# Changing a minibinder against a MurR/RpiR family regulator

The starting design is a 69-residue, two-helix minibinder that lies against a MurR/RpiR family transcriptional regulator from *Mammaliicoccus sciuri*. All structures and binding changes here are computed, not measured.

Target sequence: IDDTVHLIDHQELDKAVAYLKEVETIKIFGLYHNLMICEDFEMRMNQIGKTVKLCALEPHFEIEKSSKHTCAIFISYSGENQSILKLLPMLKKKHIPIIGLTSIGENTVTKYADSTLRISTREKLYSKISNFTTRDSISFLMDILYACVYGTDYDKHTDYKINIAKNFDNRMTHNKMIQEN

Starting binder: NRRRRRARRELKQLLDALIDRLEEFIRDLREELKESDDSGASDEYKEQLRRQLEFYEDQLRFFRRMRRA

In silico complex, binder last:
Amino acid sequence: IDDTVHLIDHQELDKAVAYLKEVETIKIFGLYHNLMICEDFEMRMNQIGKTVKLCALEPHFEIEKSSKHTCAIFISYSGENQSILKLLPMLKKKHIPIIGLTSIGENTVTKYADSTLRISTREKLYSKISNFTTRDSISFLMDILYACVYGTDYDKHTDYKINIAKNFDNRMTHNKMIQEN
Amino acid sequence: NRRRRRARRELKQLLDALIDRLEEFIRDLREELKESDDSGASDEYKEQLRRQLEFYEDQLRFFRRMRRA
Repeated sequence: IDDTVHLIDHQELDKAVAYLKEVETIKIFGLYHNLMICEDFEMRMNQIGKTVKLCALEPHFEIEKSSKHTCAIFISYSGENQSILKLLPMLKKKHIPIIGLTSIGENTVTKYADSTLRISTREKLYSKISNFTTRDSISFLMDILYACVYGTDYDKHTDYKINIAKNFDNRMTHNKMIQEN
Repeated sequence: NRRRRRARRELKQLLDALIDRLEEFIRDLREELKESDDSGASDEYKEQLRRQLEFYEDQLRFFRRMRRA
């Protein structure tokens, strides 16, 4: 049976958004190149009041120091990368909800994840669906997560983002007076 | 209100990109569903295409509503 049609499950998306909505801090785990895909997500979520940490350095330490208001996004296409798999039981021990981004099928990530979103490639989508790389799929999922979380309380998140922009503009005005060349 | 317009504009840009990608996926899924009917694909496969199409259409409506806000 072809599993490509399970790329975005409404129930799994709703669970992931609920976890992201309820926490103050979102920690992202995965190989470095996957974490770099998440930089825009980090910036955008910070602007609406969610702290995002790309846990490239010392992921074990990041897990141990996590507050109860933390959830994790765990990115592994294969779901079997030995260098990061040991982080999953550590996250479970700390009772940190896990949103897994992984390929179609069952793997170690799916065994641990509280919500699983599927990374797709051109081979896993219908032949006519665009040139969709693993990087594009991860970026698309992260954009969806941001937009959905934003939409859970549009006015609150907009007010927060405006307040951040106001504070930044005040600092830029001060710096411009110093830096006028 | 200048800052509110800027924040709204930035979100609308992201939503426009998401909407464009969803429209592309929906178009491709509708075409695949049409071809699967003509080719006699299994009922299970066609139902999976319909469910995925419904999901993307729901997300598109949600983001379009959010875009207009």

The binder's first helix makes salt bridges from Arg3, Arg4 and Glu10 to target Asp169, Asp159 and Lys161. Its Leu11, Leu14, Leu18, Leu22 and Phe25 follow a largely nonpolar strip from target Tyr154 to Phe132. The second helix contributes Phe55, Phe63 and Met66.

Each trial changes binder residues in the working design, the best one so far.

## Arginine 3 to threonine, leucine 18 to isoleucine, tyrosine 45 to isoleucine, methionine 66 to leucine

How does this variant fare against the working design? It probably fares worse in the prediction. Short, neutral Thr3 loses the salt bridge to target Asp169, and Leu66 leaves target Tyr150 and Gly151. Ile45 gives up a faint contact, while Ile18 keeps leucine's partners. No single change can be blamed.

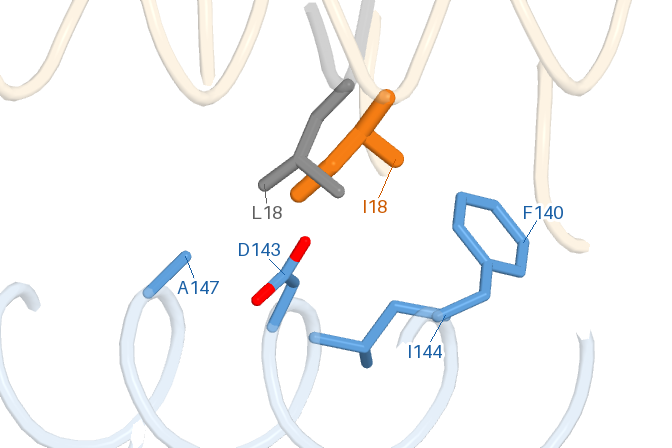
Leucine 18 to isoleucine beside target Phe140, Asp143 and Ile144, with the old side chain gray, the new orange and target residues blue. Only one of the repeated predictions is pictured each time, with dashes for its possible hydrogen bonds; only those that persist from model to model count as bonds in the text.

## Arginine 4 to histidine, leucine 14 to asparagine, glutamate 32 to phenylalanine, phenylalanine 62 to methionine

Is affinity likely to rise or fall? It is predicted to fall sharply, and the binder has no reliable placement. Removing the arginine that pairs with target Asp159 may contribute, as may putting a polar amide where leucine meets target Tyr146.

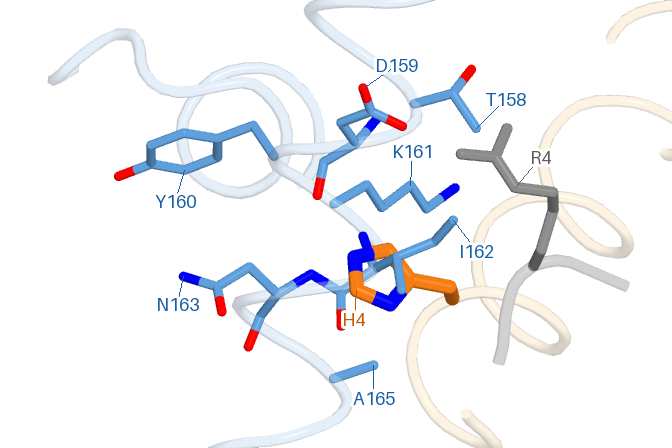
Arginine 4 to histidine, laid onto the earlier pose, near target Thr158, Asp159 and Ile162.

## Arginine 21 to glutamine, glutamate 32 to aspartate

Does the binder now attach better? Yes, it is predicted to. Gln21 keeps arginine's contacts with target Phe132 and Phe140 without bringing a charge to those rings. Asp32 forms a salt bridge with target Lys128, where glutamate had no lasting partner. Either could explain the gain, and both carry forward.

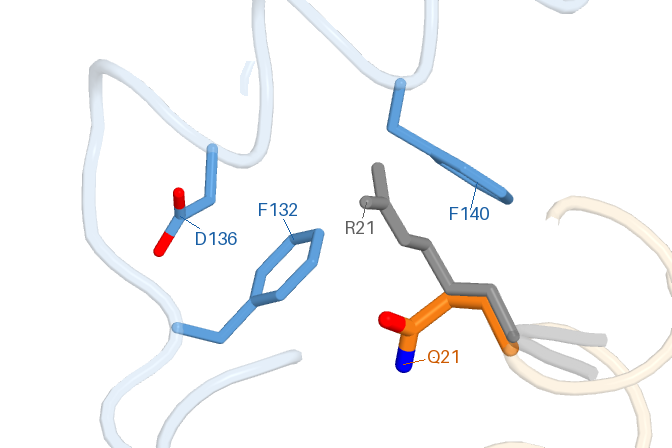
Arginine 21 to glutamine near target Phe132, Asp136 and Phe140.

## Leucine 22 to alanine, phenylalanine 25 to methionine, arginine 27 to phenylalanine, phenylalanine 55 to tyrosine

How do these changes compare with the working design? They fare far worse, with no dependable modelled pose. Leu22 and Phe25 both cover target Phe140, so trimming them may undo that nonpolar patch, though the other changes could also matter.

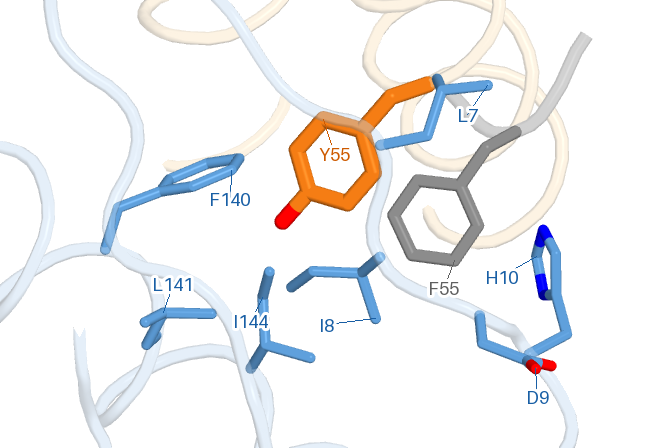
Phenylalanine 55 to tyrosine near target Ile8, Asp9 and His10.

## Leucine 49 to tryptophan

Would this variant gain or lose affinity? It is expected to lose some. Leucine only grazes target Arg122, whereas tryptophan rests on target Leu125. Elsewhere, binder Tyr56 gains a hydrogen bond to target Ser120, but Asp58 loses one to target His10 and Met66 leaves target Tyr150. The bulky ring may displace the second helix.

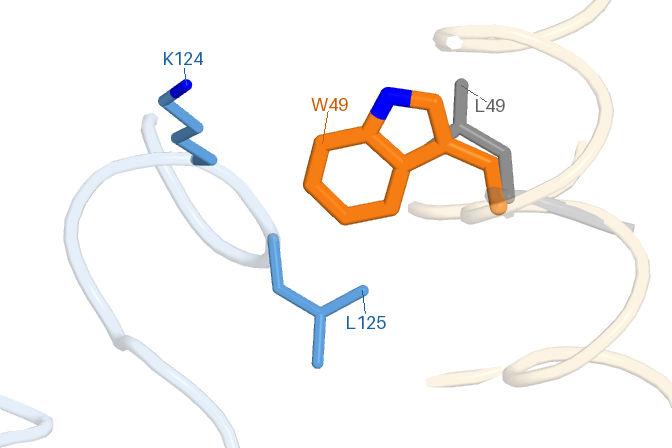
Leucine 49 to tryptophan near target Lys124 and Leu125, with the old binder laid onto the new pose.

## Leucine 18 to valine

Is attachment any better? No, it is predicted to be poorer. Leucine sits firmly against target Phe140, Asp143 and Ile144, which valine only brushes. One carbon shorter, it seems unable to fill the space.

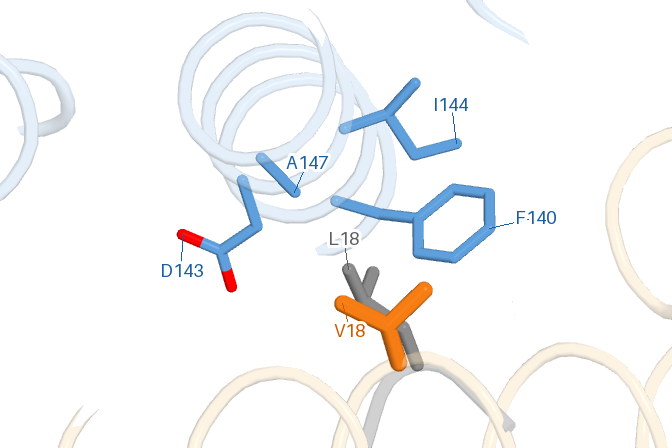
Leucine 18 to valine facing target Phe140, Asp143 and Ile144.

## Arginine 4 to phenylalanine, phenylalanine 25 to valine, aspartate 28 to glycine, arginine 51 to tyrosine

How does this combination fare? Far worse, by prediction, and it adopts a different pose. Residue 4 abandons its salt bridge with target Asp159 for the target's His6 to Ile8 stretch. The other changed residues make no lasting contact. Losing both a charged and an aromatic anchor plausibly dislodges the helix.

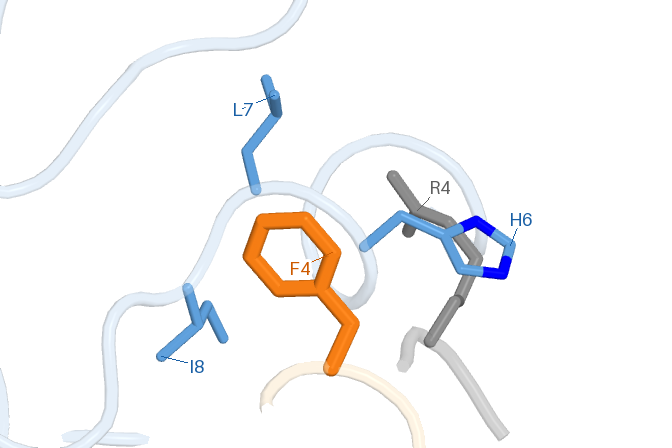
Arginine 4 to phenylalanine near target His6, Leu7 and Ile8, with the old binder laid onto the new pose.

## Arginine 3 to lysine

Should affinity go up or down? Down, according to the prediction. Lysine keeps the salt bridge to target Asp169 but loses target Ala165, and binder Leu18 slips off target Ile144. Charge alone appears insufficient, and arginine's longer, flatter side chain may seat the helix better.

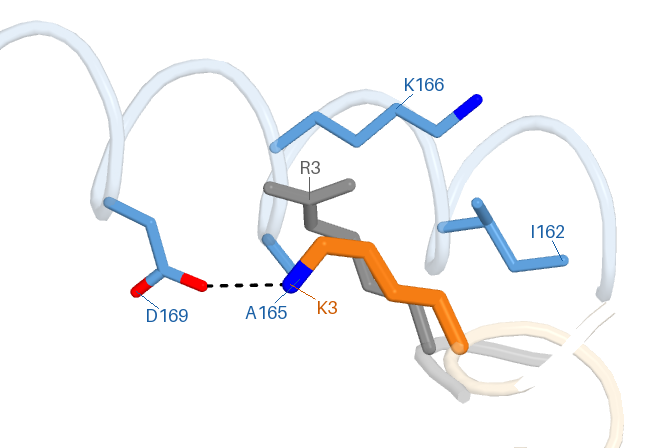
Arginine 3 to lysine among target Ile162, Ala165, Lys166 and Asp169.

## Alanine 7 to threonine, leucine 49 to lysine

Does this pair improve attachment? No, modelled binding weakens. The pose shifts, taking residue 7 from target Lys161 to target Ile8 and a hydrogen bond with the backbone of target His10. Lys49 finds no partner, and binder Arg3 loses its salt bridge. The new bond apparently cannot repay the losses.

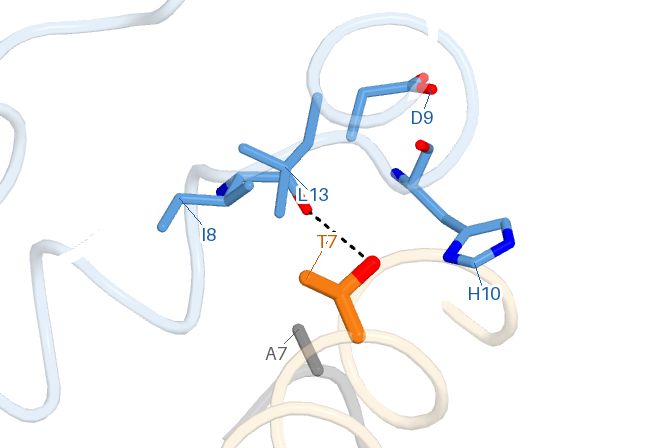
Alanine 7 to threonine near target Ile8 and His10, with the old binder laid onto the new pose.

## Leucine 14 to glycine, leucine 22 to valine, glutamate 24 to leucine, phenylalanine 55 to leucine

How does this set measure up? It is predicted to fare far worse, settling into no convincing pose. Side chains facing target Tyr146, Phe140 and His10 shrink together, and glycine tends to destabilize helices. Their separate effects are unknown.

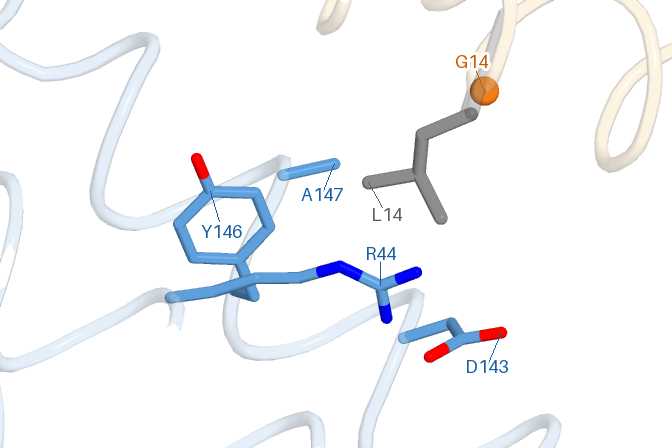
Leucine 14 to glycine, laid onto the earlier pose, near target Asp143 and Tyr146.

## Alanine 69 to glutamine

Is a gain or a loss of affinity likelier? A gain is predicted. At the binder's tail, alanine hardly reaches target Tyr154, while the longer glutamine lies against it. Binder Met66 also picks up target Ala147, suggesting a snugger fit at this end. Gln69 joins the working design.

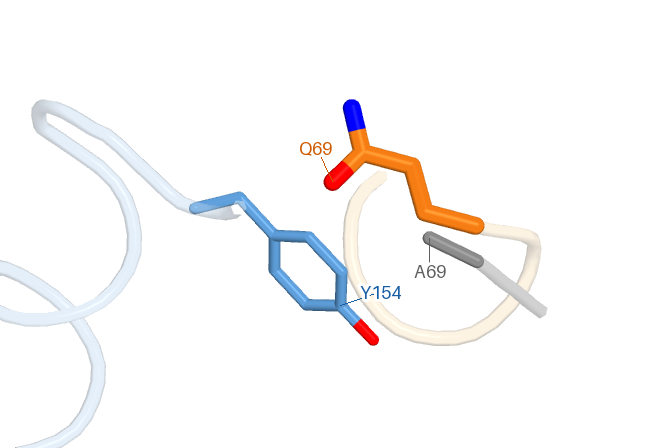
Alanine 69 to glutamine beside target Tyr154.

## Arginine 51 to lysine, phenylalanine 55 to tyrosine

Does the binder hold on better? No, its predicted hold is much weaker. Residue 51 stays clear of the target. Residue 55 moves from target Leu13 to target Ile8, Asp9 and His10, and binder Asp58 loses its hydrogen bond to that histidine. Tyrosine's hydroxyl may be hard to accommodate, but it is never tested alone.

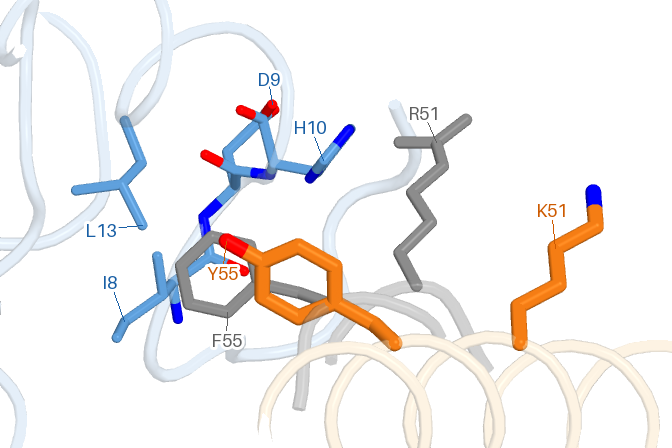
Arginine 51 to lysine and phenylalanine 55 to tyrosine, shown with target Ile8, Asp9, His10 and Leu13.

## Leucine 18 to isoleucine, glutamate 31 to alanine

How does this variant compare? It fares about equally in the model. Isoleucine, the same size as leucine, keeps target Phe140, Asp143 and Ile144, and residue 31 remains off the interface. Neither change is kept.

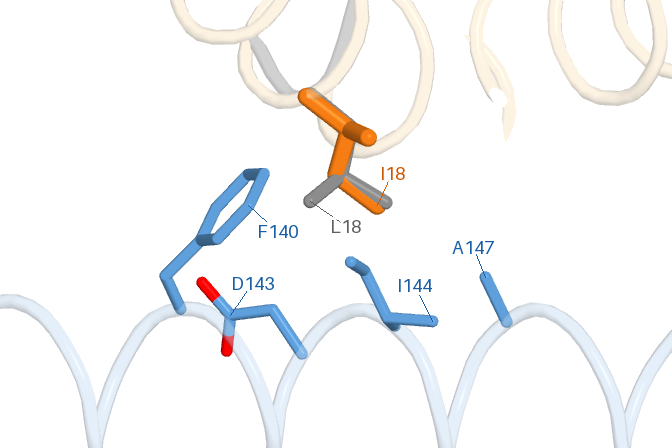
Leucine 18 to isoleucine against target Phe140, Asp143 and Ile144.

## Glutamine 59 to tryptophan

Will affinity grow or shrink? A large loss is predicted. Glutamine touches target Leu13, whereas tryptophan reaches target Leu141 and Ile144. Binder Phe55 leaves target Leu13 and Asp58 loses its hydrogen bond to target His10, so the ring probably crowds out its neighbors.

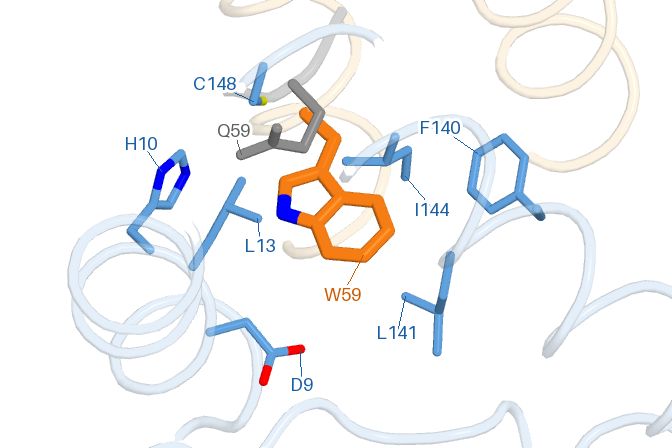
Glutamine 59 to tryptophan near target Leu13, Leu141 and Ile144.

## Glutamate 35 to phenylalanine, methionine 66 to serine

Does the binder attach better than before? No, it is expected to attach less well. Phe35 trades a salt bridge with target Lys128 for contact with target Tyr126. Small, polar Ser66 gives up methionine's hold on target Ala147, Tyr150, Gly151 and Tyr154, which seems the likelier cost.

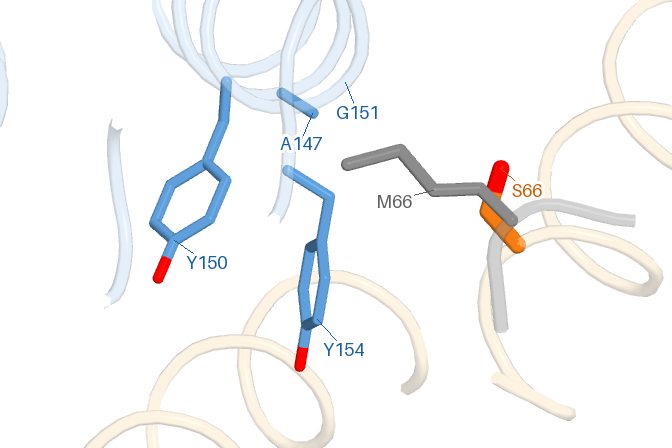
Methionine 66 to serine near target Ala147, Tyr150, Gly151 and Tyr154.

## Leucine 11 to phenylalanine, leucine 18 to isoleucine, glutamate 35 to alanine, glutamine 48 to serine

How does this version fare? It is predicted to bind better, and becomes the working design. Phe11 keeps target Tyr150 and Tyr154 and adds target Ala147, which binder Leu14 now also reaches. Ile18 retains its partners, Ala35 drops the salt bridge to target Lys128, and residue 48 stays off the interface. An aromatic ring among tyrosines is a plausible benefit, though no trial isolates it.

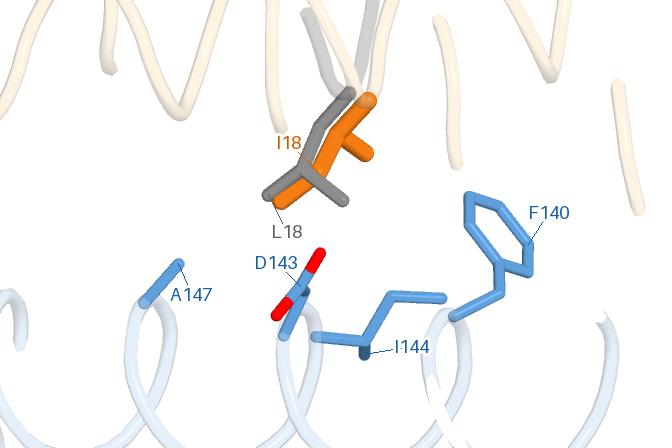
Leucine 18 to isoleucine with target Phe140, Asp143, Ile144 and Ala147.

## The resulting design

The best design carries Phe11, Ile18, Gln21, Asp32, Ala35, Ser48 and Gln69. It is predicted to bind far better than the start, through a confidently modelled interface.

Final binder: NRRRRRARREFKQLLDAIIDQLEEFIRDLREDLKASDDSGASDEYKESLRRQLEFYEDQLRFFRRMRRQ

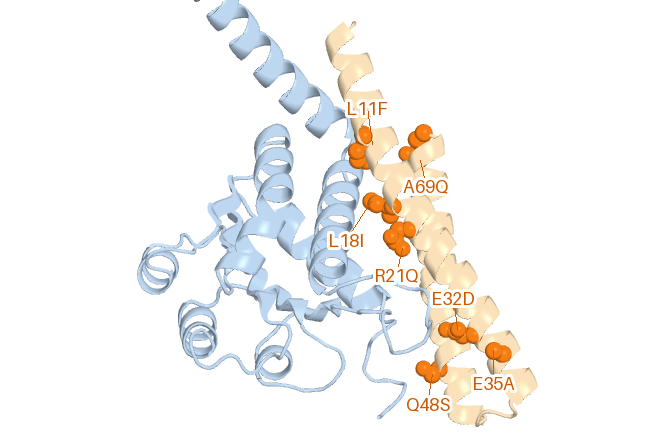
The final complex, with the target pale blue, the binder pale orange and changed side chains as orange spheres.

## What this target wants

The predictions favor a nonpolar first-helix face, with binder Phe11 against target Tyr150 and Tyr154, Leu14 against target Tyr146, and leucine or isoleucine at 18. Leu22, Phe25 and neutral Gln21 cover target Phe140. At one end, Arg3, Arg4 and Glu10 pair with target Asp169, Asp159 and Lys161. At the other, Asp32 finishes against target Tyr126, without its earlier salt bridge.

On the second helix, they favor keeping Phe55 by the target's Ile8 to His10 stretch, Phe63 by target Ile144 and Cys148, and Met66 by target Gly151. Glutamine at 69 helps, although its contact with target Tyr154 is not evident in the final model.

They disfavor valine at 18, lysine at 3 and tryptophan at 49 or 59. Tyrosine at 55 and smaller side chains at 14, 22, 25 or 66 also look risky, though that evidence comes only from combined changes.